# Substitutions in a minibinder against GrlR

The target is GrlR, a negative regulator of type III secretion, from an unclassified Nitrospira. All structures here are computed, and every effect on binding comes from calculation rather than experiment.

Target sequence: MKIDGLWTIEFISTLHLVGSGVVVLNDKRLLGGDEGYYYSGHYDTENGQFSGTIDVTRYNLKSLSVLGDIGQYTLKLEGQVQDYQIEGTAWMESNPNRQLRIVGTKKAEL

Starting design: MEITAEQARRKAEGYLRQRAETKDLLRANPEDREKYQAELIRLGEKYFEALLAHQRAERREREERRRAQ

Folding the sequences together gives this model.
């Protein structure tokens, strides 16, 4: 299965806040966003596992992150991809106790 | 007994609707903020559990269809 594509994601934080977004995965690049934040980063895959580092930046001043009122932060992420689905975990690099559980579904090929 | 992907999707949609209704109640009743915030947390956890169940059911049902061919 090729991981490249347009994906929807849903996530829940250790603060129990729920969010959703859209990302494009293409050739180890991750780009995407949600109502308040955009994402830019890189990922690697090996044997159905993925890992990555993503910068998250607020662009909508009326929005708060599910991880708190932070305008810019870096997430590390790890997980598994199987079929058209991703399940994983992400955490703030600066504060690893702030974590997200993530599920995603591929909605389109590139 | 495992639920179907359709049953899990319907559960997730139900929790999403309840969250939307609870957000409206929170906005309309700021004096009851603690109550509605707690409900949003509970519904969010249920929603995410339903999403996980949906993913598992879809994988199971895809495998069943593949074997039936």
């Amino acid at each position: 299965m090729k991981i490249d594509g347009l994906w929807t994601i849903e996530f829940i934080s250790t603060l129990h806040l729920v969010g959703s977004g859209v990302v494009v995965l293409n050739d180890k690049r991750l780009l995407g966003g949600d109502e308040g934040y955009y994402y830019s980063g890189h990922y690697d895959t090996e044997n159905g596992q993925f890992s990555g580092t993503i910068d998250v930046t607020r662009y909508n001043l009326k929005s708060l992150s599910v991880l708190g009122d932070i305008g810019q932060y870096t997430l590390k992420l790890e997980g598994q991809v199987q079929d058209y689905q991703i399940e994983g975990t992400a955490w703030m690099e600066s504060n690893p106790n702030r974590q997200l559980r993530i599920v995603g579904t591929k909605k389109a090929e590139l | 007994m495992e639920i179907t992907a359709e049953q899990a999707r319907r559960k997730a949609e139900g929790y999403l609707r309840q969250r939307a209704e609870t957000k409206d109640l929170l906005r309309a009743n700021p004096e009851d903020r603690e109550k509605y915030q707690a409900e949003l947390i509970r519904l969010g956890e249920k929603y995410f559990e339903a999403l996980l169940a949906h993913q598992r059911a879809e994988r199971r049902e895809r495998e069943e269809r593949r074997r039936a061919q």

The 69-residue binder lays its second helix across the target's strands. Binder residues Y47, F48, L51, L52 and Q55 cover a patch around target V103, with I41 and E45 at one end and R59 and R62 at the other. R19 reaches in from the first helix.

Each variant is made from the incumbent, the best design so far, and its substitutions are carried forward only if predicted binding improves.

## F48→L and Q55→K

Problem: Binder F48 rests on target F11, I12, R101, I102 and V103. Binder Q55 touches target V103 and hydrogen-bonds to the Q85 and G104 backbones. Would leucine and lysine be a predicted gain or loss?

Solution: A loss, and no reliable pose emerges. Leucine may cover too little of the strands, and lysine's side chain cannot accept hydrogen bonds as glutamine's can.

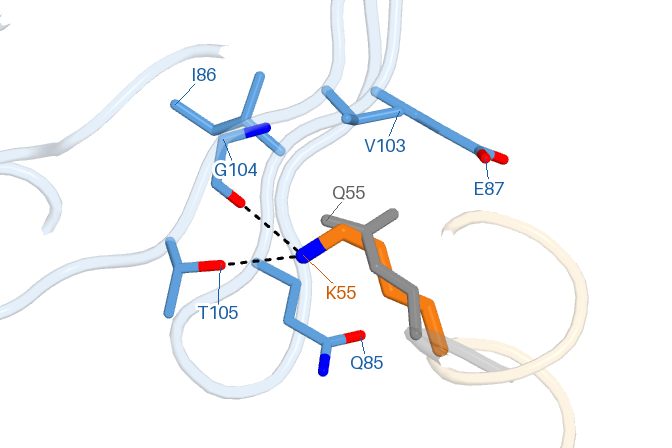
Q55→K near target Q85, V103 and G104, with the old side chain gray, the new one orange and target residues blue. Each close-up shows one of several predicted models, with close polar atoms joined by dashes; some don't hold up in repeat predictions, and the text doesn't count them.

## L52→Y and R59→Q

Problem: Binder L52 lies against target E87 and V103, while binder R59 touches target Q82 and hydrogen-bonds to Q85. Does this pair favour predicted binding or disfavour it?

Solution: Neither, it seems. Y52 keeps both neighbours, Q59 keeps the hydrogen bond but leaves target Q82, and binder E45 gains a salt bridge to target R101. The replacements apparently do much the same jobs.

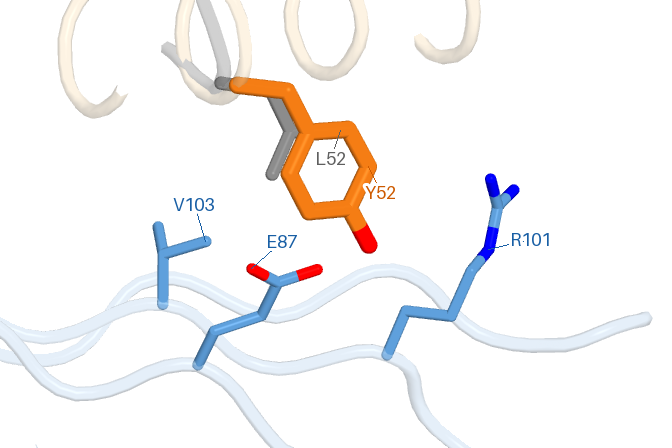
L52→Y beside target E87, R101 and V103.

## L52→M and R59→F

Problem: If these replacements for the binder's contacts with target E87 and V103 (L52) and Q82 and Q85 (R59) were the only differences from the incumbent, would predicted binding remain the same?

Solution: No, it would decrease, and the pose becomes uncertain. Phenylalanine cannot hydrogen-bond to target Q85, which may matter, though methionine could share the blame.

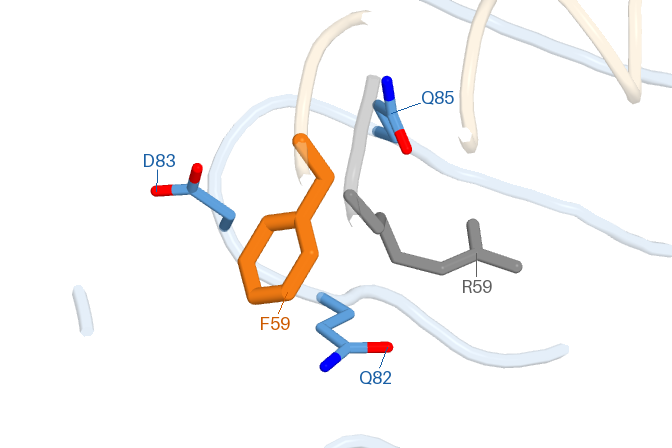
R59→F beside target Q82, D83 and Q85.

## R19→F and R59→Y

Problem: Binder R19 leans on target V18, and binder R59 on target Q82 and Q85. Hypothetically, would two aromatic rings here make binding worse or better?

Solution: Worse, by prediction, with no dependable placement. Rigid rings may fit these peripheral sites less well than flexible arginines.

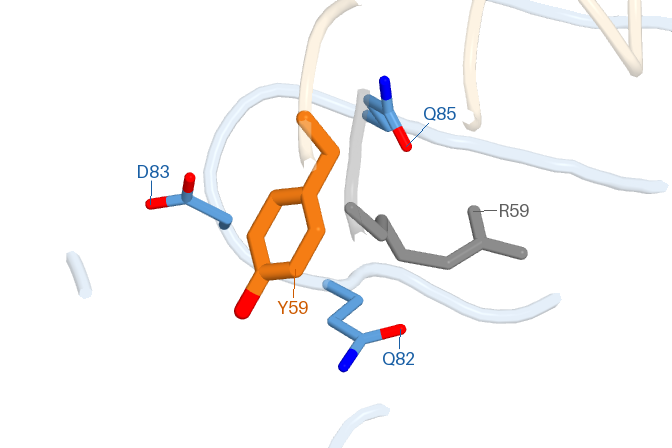
R59→Y near target Q82, D83 and Q85.

## R19→F and R59→K

Problem: Phenylalanine again replaces the arginine on target V18, while lysine replaces the one bonded to target Q85. Is a gain or a loss expected?

Solution: A loss, again without a credible pose. Keeping the positive charge at binder position 59 is not enough in this pairing, so the shared R19→F is a suspect.

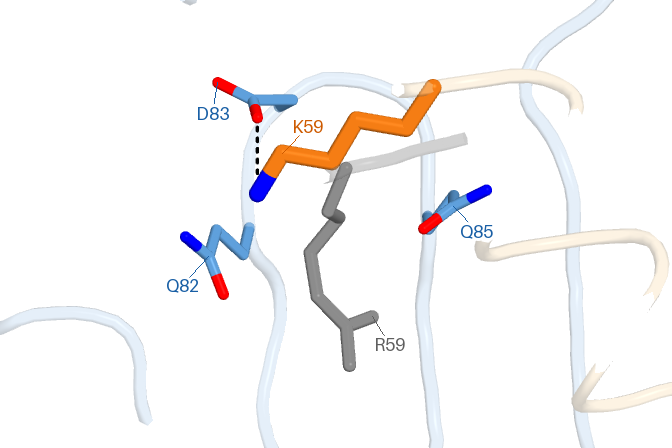
R59→K near target Q82, D83 and Q85.

## L51→E and L52→R

Problem: Both binder leucines touch target V103, with L51 also meeting target E10 and L52 target E87. Does charging them favour modelled binding or disfavour it?

Solution: It disfavours it, and the model cannot place the binder confidently. E51 would put an acid beside the target's acidic E10, a plausible source of repulsion.

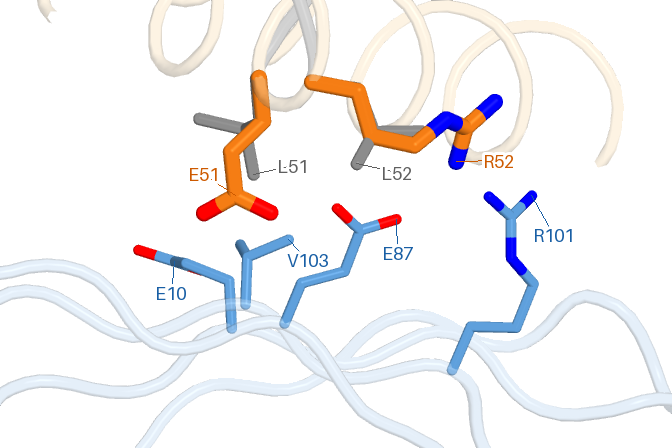
L51→E and L52→R, laid onto the earlier design's pose, near target E10, E87 and V103.

## Q7→E and F48→V

Problem: Binder Q7, in the first helix, has no lasting target contact, while binder F48 spans target F11, I12 and R101 to V103. With only these two changed, would predicted binding remain the same?

Solution: No, it would decrease, leaving no settled pose. F48→V is the likelier cause, since valine is too short to fill the ring's place.

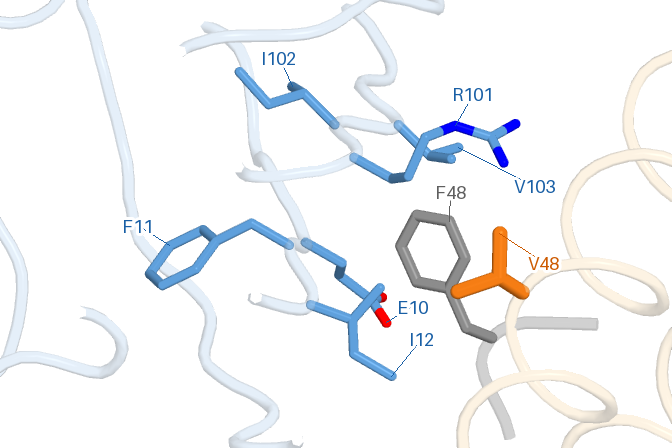
F48→V over target F11, I12, R101 and V103.

## F48→V and R62→E

Problem: Binder F48 covers the strands around target I12 and V103, and binder R62 lies against target Y84 in a loop. Would this pair be expected to make binding worse or better?

Solution: Worse, with the binder's position unresolved. That fits a need for bulk at position 48 and leaves the effect of the charge reversal unknown.

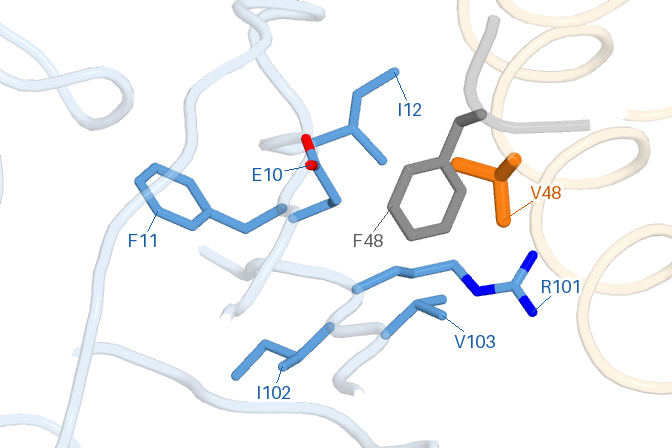
F48→V facing target I12, R101, I102 and V103.

## R19→E and L51→A

Problem: Binder R19 touches target V18, and binder L51 touches target E10 and V103. Would glutamate and alanine be a computed gain or loss?

Solution: A loss, and no trustworthy complex is modelled. Alanine probably leaves target V103 less covered, and glutamate adds negative charge facing an already acidic target.

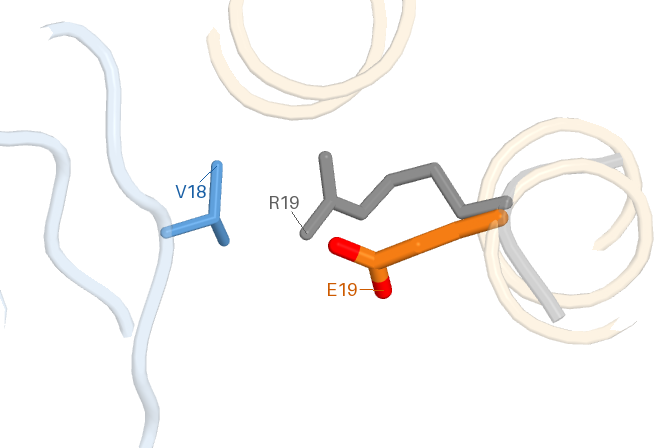
R19→E, laid onto the earlier design's pose, beside target V18.

## R19→L and L52→F

Problem: Leucine replaces the arginine on target V18, and phenylalanine the leucine on target E87 and V103. Does the added hydrophobicity favour predicted binding?

Solution: It disfavours it, and the pose is unreliable. Since the similar tyrosine is tolerated at binder position 52, suspicion falls more on losing R19, although its modest contact does not explain why.

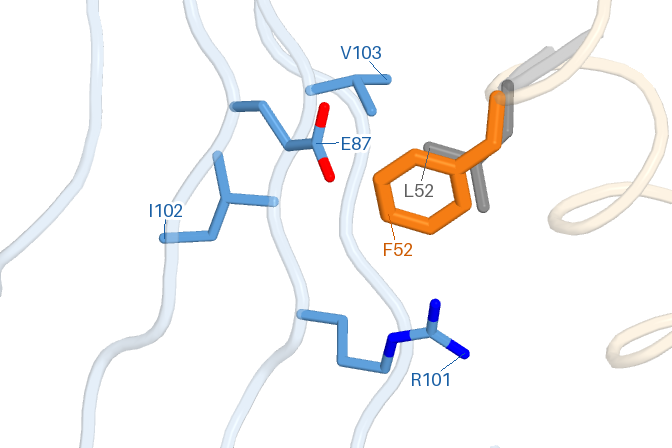
L52→F near target E87, R101 and V103.

## F48→D and Q55→W

Problem: Binder F48 lies on the strands around target I12 and V103, and binder Q55 bonds to target Q85 and G104. If these alone changed, would modelled binding remain the same?

Solution: No, it would decrease, with no convincing pose. Aspartate would bring charge to a largely nonpolar patch, and tryptophan may crowd the target's backbone.

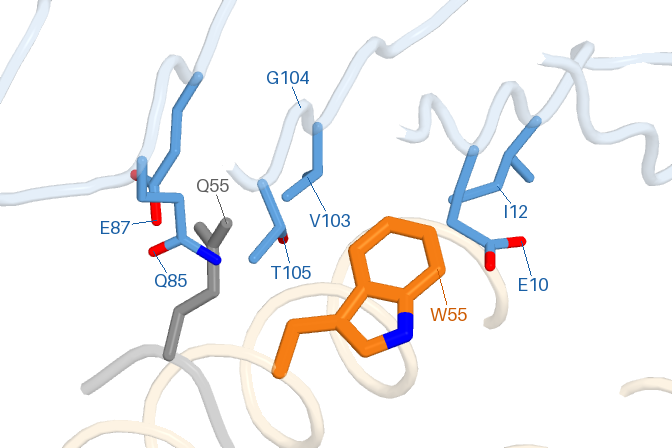
Q55→W near target Q85, V103, G104 and T105.

## F48→E and R62→Q

Problem: Binder F48 touches target R101 as well as nonpolar neighbours, and binder R62 touches target Y84. Hypothetically, would glutamate and glutamine make binding worse or better?

Solution: Worse, the prediction says, and it finds no firm placement. Any attraction between E48 and target R101 seems unable to make up for the missing ring.

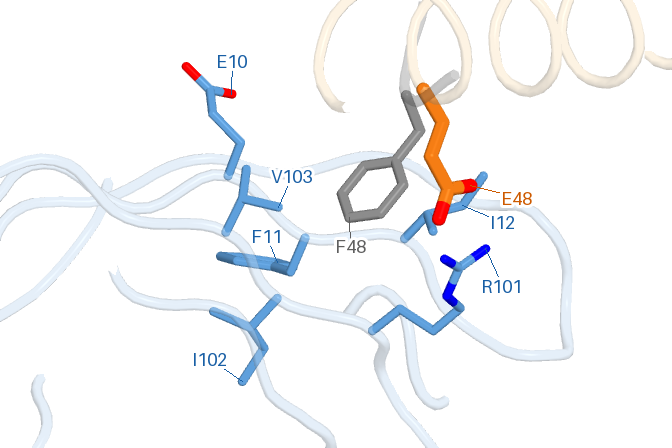
F48→E, laid onto the earlier design's pose, near target I12, R101 and V103.

## I41→Y and E58→L

Problem: Binder I41 sits against target H16, and binder E58 only grazes target Q85. Would this pair be a predicted gain or loss?

Solution: Neither one. Y41 still meets target H16, and L58 still just brushes Q85. Binder E45 now touches target I12 and binder R56 pairs with target E87, without clear benefit. Both substituted sites probably have room to spare.

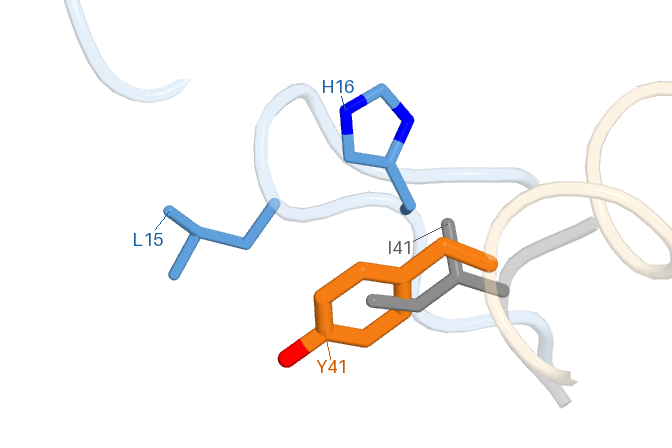
I41→Y beside target L15 and H16.

## Y47→R and F48→L

Problem: Binder Y47 hydrogen-bonds to target E10 and touches V18, next to where binder F48 covers target I12 and V103. Does replacing both rings favour computed binding or disfavour it?

Solution: It disfavours it, and no pose stands out. Arginine could in principle pair with target E10, but any benefit is probably outweighed by lost aromatic packing.

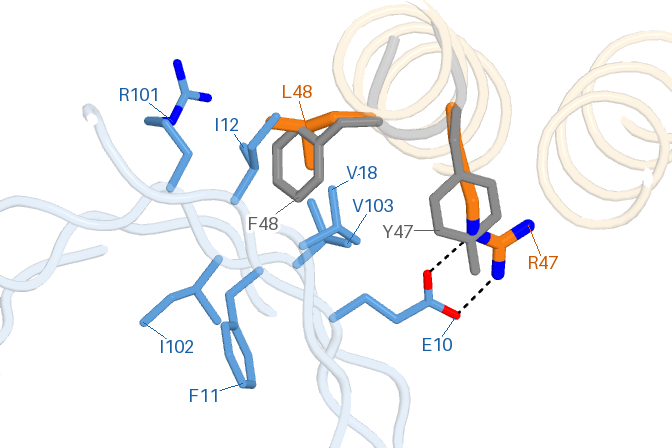
Y47→R and F48→L near target E10, I12, V18 and V103.

## E45→D and L52→R

Problem: Binder E45 hydrogen-bonds to target H16, and binder L52 touches target E87 and V103. With only these differences, would predicted binding remain the same?

Solution: Yes, roughly, though the lack of a reliable pose makes this doubtful and leaves no contacts to explain it. It hints that L51→E is the more harmful partner in the earlier L52→R variant.

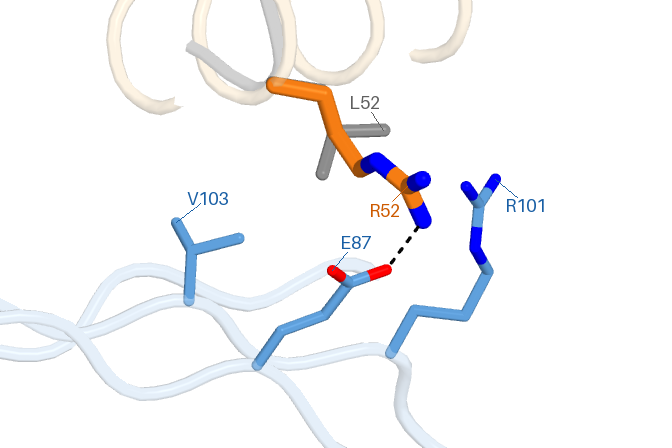
L52→R near target E87, R101 and V103.

## H54→R and Q55→V

Problem: Binder H54 has no consistent target contact, while binder Q55 touches target Q85 and V103 and bonds to the Q85 and G104 backbones. Would this pair be expected to make binding worse or better?

Solution: Far better, by prediction, and this variant becomes the incumbent. R54 forms a salt bridge with target E10. V55 keeps the packing and the backbone bond to target Q85, but loses the bond to G104.

Elsewhere, binder R56 pairs with target E87, while binder Y47 and R59 lose their hydrogen bonds to target E10 and Q85, and binder F48 leaves target F11. The likeliest source of the gain is R54, whose long, positive side chain reaches an acid that histidine does not engage.

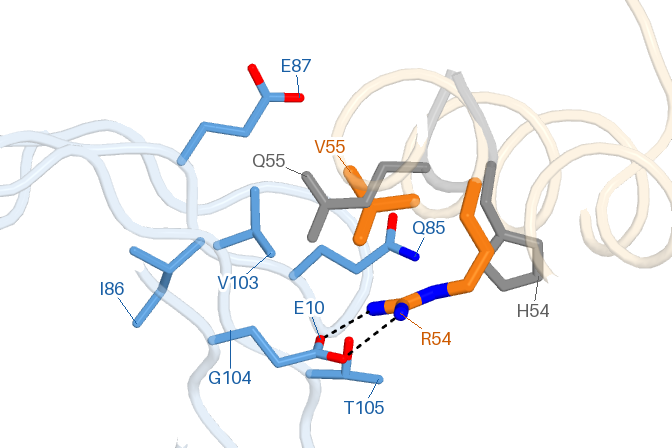
H54→R and Q55→V near target E10, Q85, V103 and G104.

## Q7→E and V55→Q

Problem: In the new incumbent, binder Q7 makes no regular target contact, and binder V55 touches target Q85 and V103, with a backbone bond to Q85. Would these substitutions be a predicted gain or loss?

Solution: A gain, and both are carried forward. E7 stays clear of the target, while Q55 regains the bond to the target's G104 backbone and also hydrogen-bonds to Q85 and T105. Binder R59 bonds to target Q85 again. The bridge from binder R56 to target E87 disappears, as does a like-charge approach of binder E63 to target D83.

Glutamine's amide probably explains the gain, by making bonds that valine cannot. This suggests that the previous improvement comes despite V55.

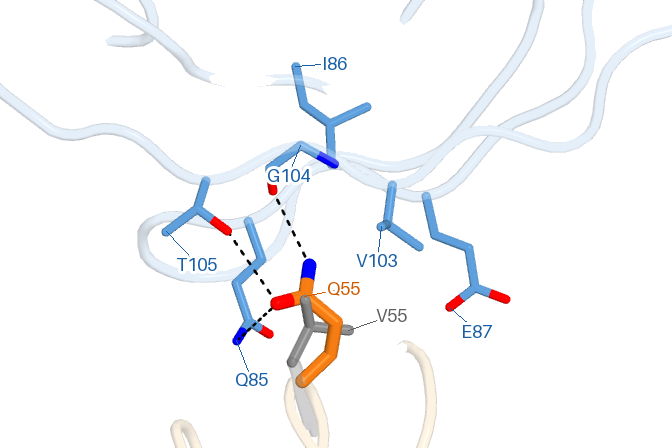
V55→Q beside target Q85, V103, G104 and T105.

## What this target wants from a binder

The last variant is the best overall, with a confidently modelled interface and far better predicted binding than the start. It differs from the start only by Q7→E and H54→R.

Final design: MEITAEEARRKAEGYLRQRAETKDLLRANPEDREKYQAELIRLGEKYFEALLARQRAERREREERRRAQ

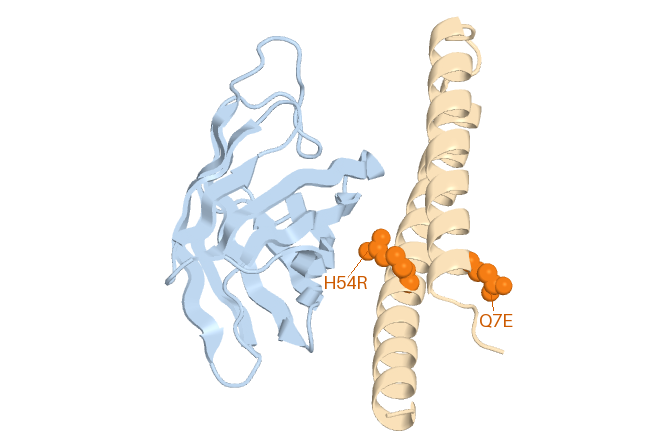
The final complex, target pale blue and binder pale orange, with side chains that differ from the start as orange spheres.

The predictions favour a nonpolar core on the binder's second helix: a large aromatic F48 over target I12 and R101 to V103, with L51 on V103 and Y47 on V18. Around it they favour long polar side chains. Binder R54 pairs with target E10 and binder E45 with target R101. Binder Q55 bonds to target Q85, G104 and T105, and binder R59 to Q85. Binder positions 41, 52 and 58 appear more forgiving.

The predictions argue against smaller or acidic residues at binder positions 48 and 51, and against replacing R19, which in the final model touches target V18 and bonds to the H16 backbone. Because the substitutions all come in pairs, these preferences for individual positions remain inferences.